# Designing a nanobody against a DUF4426 protein

The target is a DUF4426 domain-containing protein from Betaproteobacteria.

Target sequence: MPRLISRSLALLALFALATSAPAAGNLAPQTSSQSSVTVKVTPQSLAGAEWAFELVFDTHTQDLKDEPLNSAVLVVDGGAPSAATDWKGDAPGGHHRKGVLRFKAPPGSAANVELRLKRPAESAPRVFRWQLR

Starting nanobody, numbered sequentially along the chain: QVQLQESGGGLVQAGGSLRLSCAVSGITFSLYLVYWYRQAPGKQRELVAIINLNGRTSYADSAKGRFTISRDNTKNTVYLQMDNLKPEDTAVYYCNALGFRGEYWGQGTQVTVSS

The two are predicted to dock like this:
């Protein structure tokens, strides 16, 4: 059954992508592509009193009307979610938007960081994860 | 168990007003973003309004200037005040909560705006 062996090898290749070193060893960018919109989130500072994340939205087909200040939450180590405190970026509209979203740093050290972003046209949130230790 | 229950829908004349409520139980309500969505027959579900953990709000273009979302964390309730209603606002309205342990949806309340 050579075709079954080939399908098994393809599944192993998919698992290899799932087993690539987690971005969370460091602050590597996390990317979500769905519904013709790509969102890339890059932690810029996860130290000090404020945490900062760069958000980049790209699409060929939609008018990007997101308001990230009001549509994102931060969850650290399964703790209470935090609202964003500041957004400095491109105005709503267009096919490419970039900005920096800020949160008050949670108390204590952090191991697992999760940013959840609800896009206006999407009924499920996009989730971006980093493991810092 | 988590429950979101919408109420306050009904039949109203164009130009009239309605106030929808979403009562939330089974979670620590103050830790959740709350959304109002609506779905008209034959159309996709669309976002109407967002209220953040700290009370900041956002609105879809179709709702701006006419609808106001608010929350009362002591009553675990989110409201949607809908003013100057139009026939095109006719839809089932859903509340949706997003937070620490996931996402929850209500069953919806019907709003019908007569011309």
């Amino acid at each position: 059954m050579p075709r079954l062996i080939s399908r098994s090898l393809a599944l192993l290749a998919l698992f290899a992508l799932a087993t690539s070193a987690p971005a969370a060893g460091n602050l590597a960018p996390q990317t979500s592509s769905q519904s013709s919109v790509t969102v890339k989130v890059t932690p810029q500072s996860l130290a000090g009193a404020e945490w900062a994340f760069e958000l980049v939205f790209d699409t060929h087909t939609q008018d990007l009307k997101d308001e990230p200040l009001n549509s994102a939450v931060l969850v650290v180590d399964g703790g209470a979610p935090s609202a964003a405190t500041d957004w400095k970026g491109d105005a709503p509209g267009g096919h490419h938007r970039k900005g920096v979203l800020r949160f008050k740093a949670p108390p204590g050290s952090a191991a697992n960081v999760e940013l959840r972003l609800k896009r206006p046209a999407e009924s499920a949130p996009r989730v971006f994860r980093w493991q810092l230790r | 168990q988590v429950q979101l229950q919408e109420s306050g829908g009904g039949l109203v004349q164009a130009g009239g007003s309605l106030r929808l409520s979403c009562a939330v139980s089974g979670i620590t309500f103050s830790l959740y973003l709350v959304y109002w969505y609506r779905q008209a027959p034959g159309k996709q579900r669309e976002l109407v309004a967002i209220i953040n953990l700290n009370g900041r709000t956002s609105y879809a273009d179709s709702a701006k200037g006419r609808f106001t979302i608010s929350r009362d964390n002591t009553k675990n309730t989110v409201y949607l005040q809908m003013d100057n209603l139009k026939p095109e606002d006719t839809a089932v309205y859903y509340c949706n909560a997003l937070g620490f342990r996931g996402e929850y949806w209500g069953q919806g309340t019907q709003v019908t705006v007569s011309s």

All structures and outcomes here are computed predictions, not measurements, and real binding may differ.

## 1. N54H

Q: What happens when the binder's CDR2 takes the mutation N54H?

A: The result is a predicted loss. N54 only grazes target A83, yet with histidine there the binder cannot be placed reliably. The ring may fit poorly, but so faint a contact does not explain the result. The starting design remains the parent.

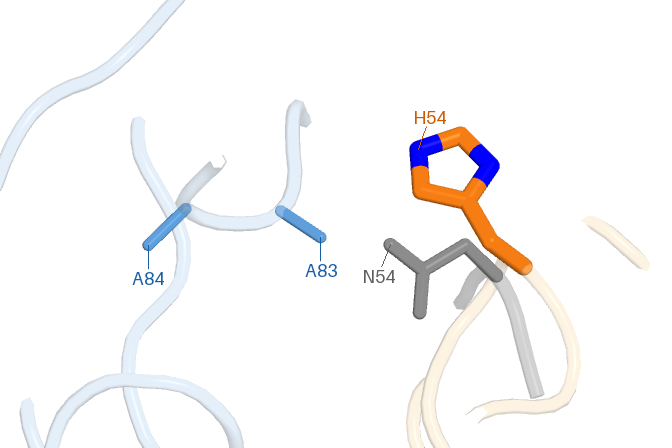
N54H beside target A83 and A84, with the old side chain gray, the new one orange and target residues blue. Dashes in these pictures mark polar contacts in a single prediction; the description keeps to bonds found in a majority of the models.

## 2. S58I and R101K

Q: How does the binder fare with S58I in CDR2 and R101K in CDR3?

A: It takes a predicted loss, and the parent stays. S58 hydrogen-bonds to target loop residues E67 and N70, while R101 hardly reaches target R116. The mutant has no dependable binding mode. Removing the serine hydroxyl is a plausible cause, though neither mutation is tested alone.

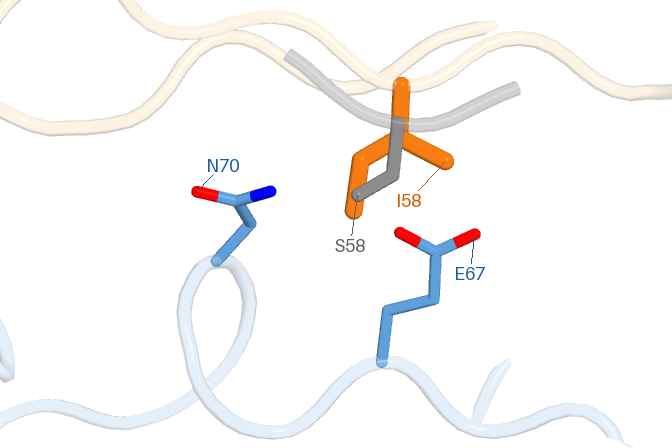
S58I with target E67 and N70.

## 3. G99E and F100E

Q: What do two glutamates in CDR3, G99E and F100E, do?

A: They bring a predicted loss and are dropped. In the parent, both positions hydrogen-bond through their backbones to target R116, and the F100 ring rests against target V75, G78 and P81. The mutant's placement is uncertain. A carboxylate probably suits that nonpolar patch poorly, and replacing glycine may also strain the loop.

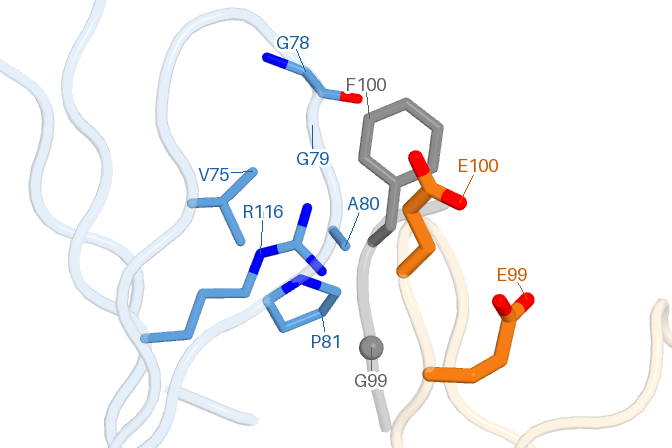
G99E and F100E with target V75, G78, P81 and R116.

## 4. L98F and R101S

Q: Suppose CDR3 carries L98F and R101S instead. What follows?

A: A large predicted gain follows, and this mutant becomes the parent. L98 lies against target P125; F98 keeps that contact and extends to target strand residues V73, R116 and K118. Position 101 skims target R116 before and after. Binder E103 also reaches target P125, while binder F100 leaves target V75. An aromatic ring can cover the hydrocarbon stems of arginine and lysine, which may help here, but the gain belongs to the pair.

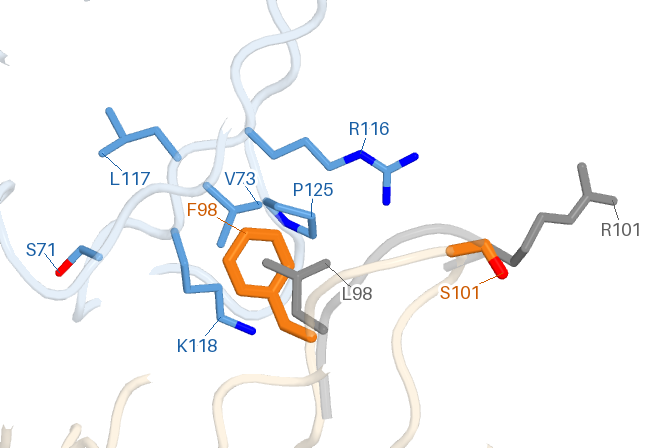
L98F and R101S with target V73, R116, K118 and P125.

## 5. L31Y

Q: What comes of L31Y in the binder's CDR1?

A: This is a predicted gain, and it is carried forward. Leucine meets target P81, whereas tyrosine spans both A80 and P81, so its flat ring probably covers this loop more fully. Other contacts shift: binder L53 picks up target V73 as F98 releases it, and binder F100 regains target V75 while leaving G79.

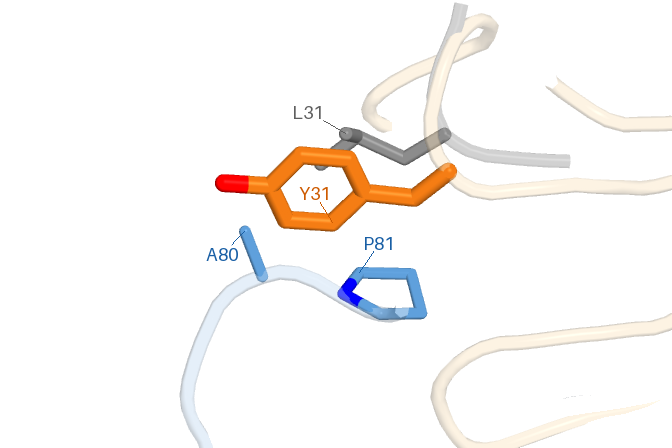
L31Y with target A80 and P81.

## 6. T57Q

Q: Does T57Q in CDR2 make a difference?

A: The prediction is essentially unchanged, so T57 stays. Its backbone hydrogen-bonds to target N70, which Q57 only brushes. The bond from binder N52 to the target L69 backbone also disappears. Apparently the interface can absorb both changes.

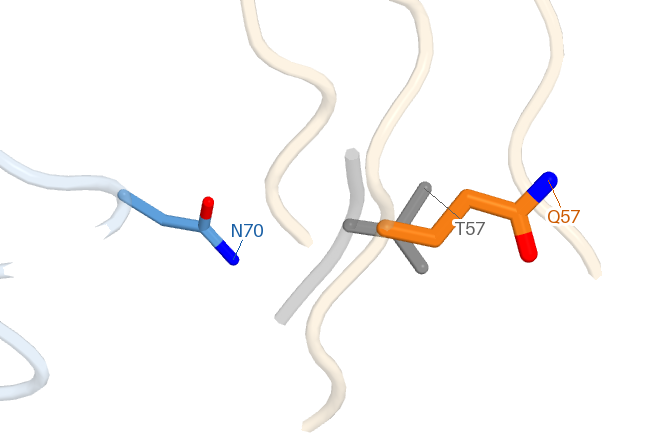
T57Q with target N70.

## 7. L53M

Q: And if CDR2 trades a branched side chain for an unbranched one, with L53M?

A: Neither gain nor loss is predicted, and the parent is kept. Methionine retains leucine's contacts with target P81, S82 and A83 but misses V73, and binder N52 again loses its bond to target L69. Nonpolar cover for the loop seems to be enough here.

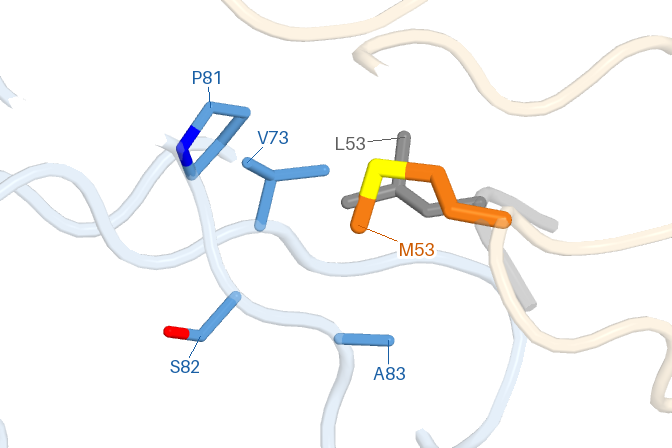
L53M with target V73, P81, S82 and A83.

## 8. G102L

Q: What is the effect of adding a side chain to CDR3 with G102L?

A: The mutant comes out about level with the parent and is not adopted. Glycine scarcely meets target R116, while leucine settles against R116, P125 and V127. Binder N96, F98 and E103 add contacts too, but F100 lifts away from target V75 and G78. What one part of the loop acquires, another may be giving up.

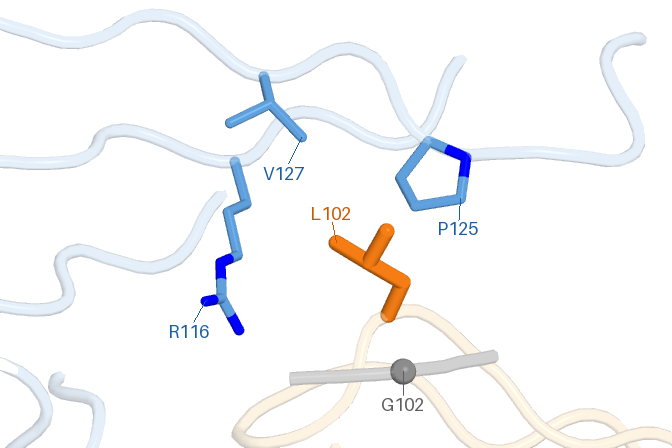
G102L with target R116, P125 and V127.

## 9. G99N

Q: How does another CDR3 glycine respond to replacement, in G99N?

A: The predicted loss is large, so G99 stays. Its backbone hydrogen-bonds to target R116, between the two contacting rings of binder F98 and F100. With asparagine, no reliable complex emerges. Since asparagine has the same backbone groups, the likely trouble is a lack of room or a loop shape that favors glycine.

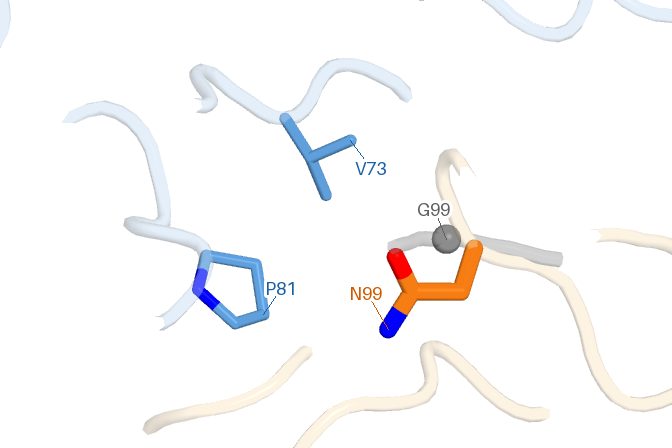
G99N with target V73 and P81.

## 10. R56I and G102R

Q: What if one arginine leaves CDR2 and another enters CDR3, through R56I and G102R?

A: Together they give a predicted loss, leaving the parent in place. R56 lies along target L69 and N70 and hydrogen-bonds to N70; I56 keeps only a faint touch on N70. R102, like glycine, hardly engages target R116. Binder N52 and L53 also lose contacts, although the S101 backbone gains a bond to target R116. A looser CDR2 may be responsible, but the two mutations are not separated.

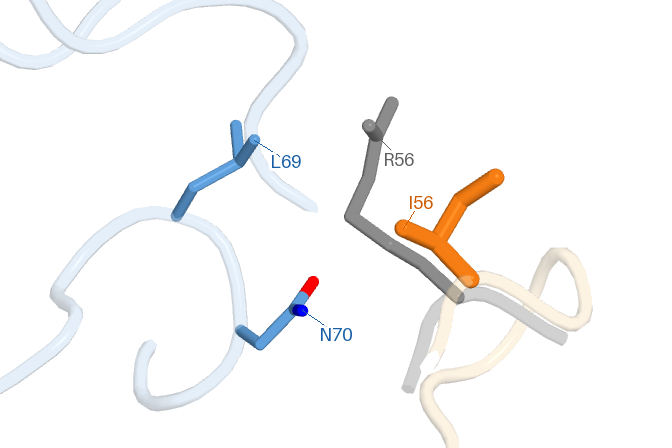
R56I with target L69 and N70.

## 11. N54L and S101R

Q: Where do N54L in CDR2 and the reversion S101R in CDR3 leave the binder?

A: They leave the prediction about where it was, and neither is kept. L54 makes fuller contact with target A83 than asparagine does, position 101 remains at the fringe of target R116, and binder N52 loses its bond to target L69. Tolerance of the returning arginine suggests that L98F matters more in mutant 4, though N54L could mask a cost.

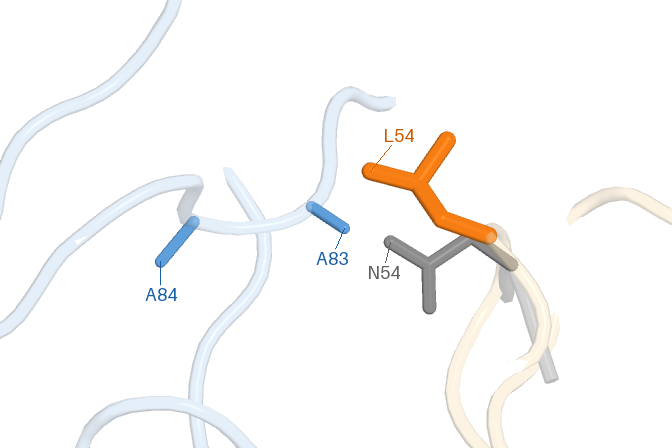
N54L with target A83 and A84.

## 12. T28I, S58T and E103D

Q: What results from one mutation in each CDR: T28I, S58T and E103D?

A: The trio yields a predicted gain and becomes the parent. Position 28 has no lasting target contact either way. T58 keeps serine's hydrogen bond to target N70 and rests against E67 instead of bonding to it. D103 preserves the salt bridge to target K118 and now also nestles against K118 and P125. Binder N96 gains a hydrogen bond to that lysine, while Y37 loses its packing there and N52 its bond to target L69. The shorter acid may fit more snugly, but no single mutation can be credited.

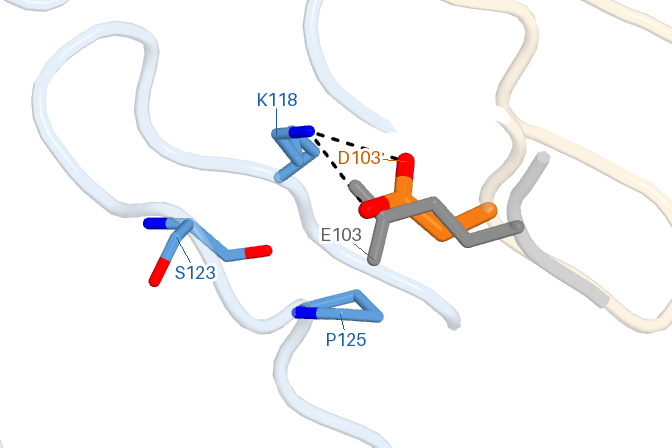
E103D with target K118, S123 and P125.

## 13. L53I

Q: Does moving a side-chain branch in CDR2, with L53I, matter?

A: No appreciable change is predicted, and L53 remains. Like methionine, isoleucine holds target P81, S82 and A83 while giving up V73. This site appears to accept several nonpolar shapes of similar size.

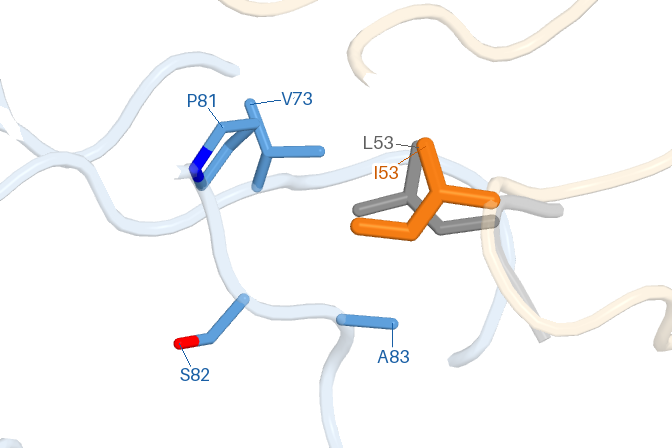
L53I with target V73, P81, S82 and A83.

## 14. Y35K and F98I

Q: What happens with Y35K in CDR1 and F98I in CDR3?

A: A large predicted loss results, and the parent stands. Binder Y35 and F98 both lean on target K118, with F98 also covering R116, L117 and P125. The mutant cannot be positioned with confidence. The new lysine may repel target K118, and isoleucine may cover too little of the strand; either or both could be at fault.

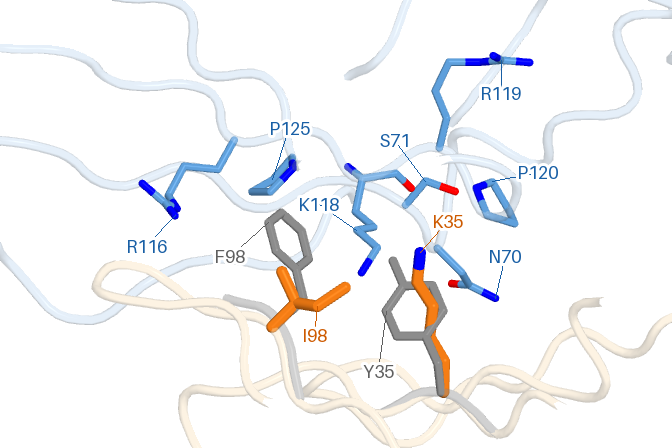
Y35K and F98I overlaid on the parent's pose, with target residues including R116, K118, P120 and P125.

## 15. F98E, F100S and S101D

Q: With target R116 and K118 nearby, how does a more acidic, polar CDR3 carrying F98E, F100S and S101D do?

A: It suffers a large predicted loss and is set aside. The mutations remove the ring that covers target R116 through K118 and the ring against V75, G78 and P81, while binder S101 has little contact to lose. No trustworthy arrangement is found. Opposite charge seemingly cannot replace this aromatic packing.

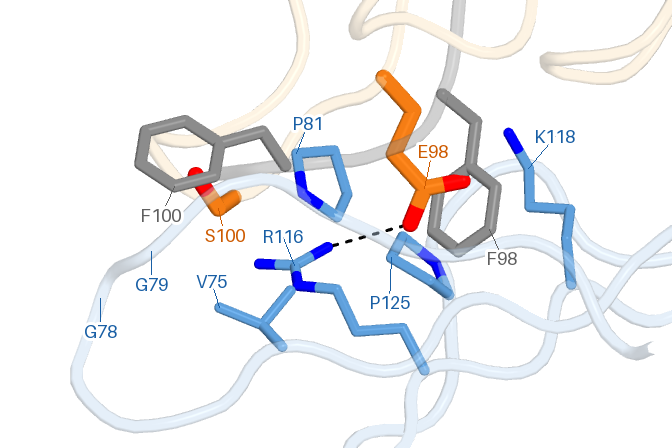
F98E and F100S with target V75, P81, R116, K118 and P125.

## 16. Y35D, T57L and G102W

Q: What about Y35D, T57L and G102W, spread across the three CDRs?

A: The prediction is a large loss, so the parent is retained. Y35 lies against target K118, but D35 makes no persistent contact. L57 lacks threonine's backbone bond to target N70, and W102, like glycine, only skirts target R116. Binder framework residues Y37 and L47 lose interactions with target P120. Since other mutations at 57 and 102 are neutral alone, Y35D is the likeliest cause, though it is not isolated.

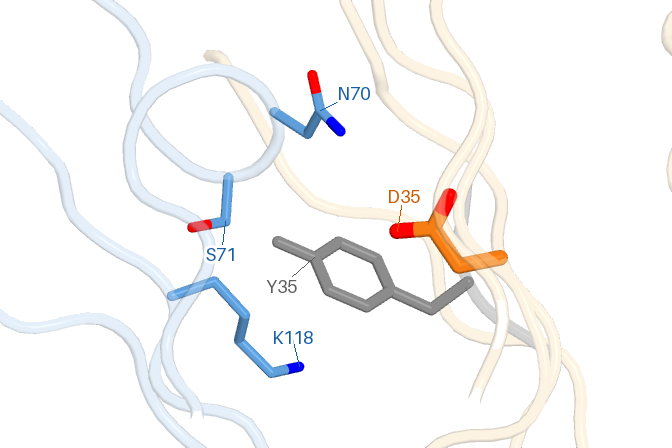
Y35D with target N70, S71 and K118.

## The resulting design

The best design is mutant 12, a large predicted gain over the start, with a confidently modelled interface. It carries T28I, L31Y, S58T, L98F, R101S and E103D.

Final sequence: QVQLQESGGGLVQAGGSLRLSCAVSGIIFSYYLVYWYRQAPGKQRELVAIINLNGRTTYADSAKGRFTISRDNTKNTVYLQMDNLKPEDTAVYYCNAFGFSGDYWGQGTQVTVSS

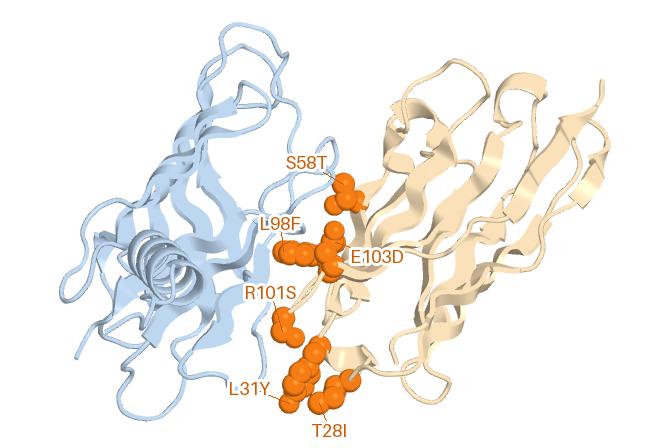
The final complex, with the target pale blue, the binder pale orange and side chains that differ from the start as orange spheres.

## What this target wants

The predictions favor surrounding target K118 with aromatic rings at binder 35 and 98, a hydrogen-bonding N96 and an acid at 103. Along the target loop around P81, they favor tyrosine at binder 31, phenylalanine at 100 and a medium nonpolar side chain at 53. Glycine is preferred at binder 99, whose backbone bonds to target R116.

Around target N70, the favored partners are polar: asparagine at binder 52, arginine at 56 and a small hydroxyl side chain at 58. Binder Y37 and L47 complete the interface at target P120, though, like N52 and N96, they are never varied.

The predictions argue against histidine at binder 54 and against enlarging G99. Less directly, because those mutations come in combinations, they disfavor isoleucine at 56 or 58 and replacing the interface rings with charged or smaller residues, even where the new charge looks complementary.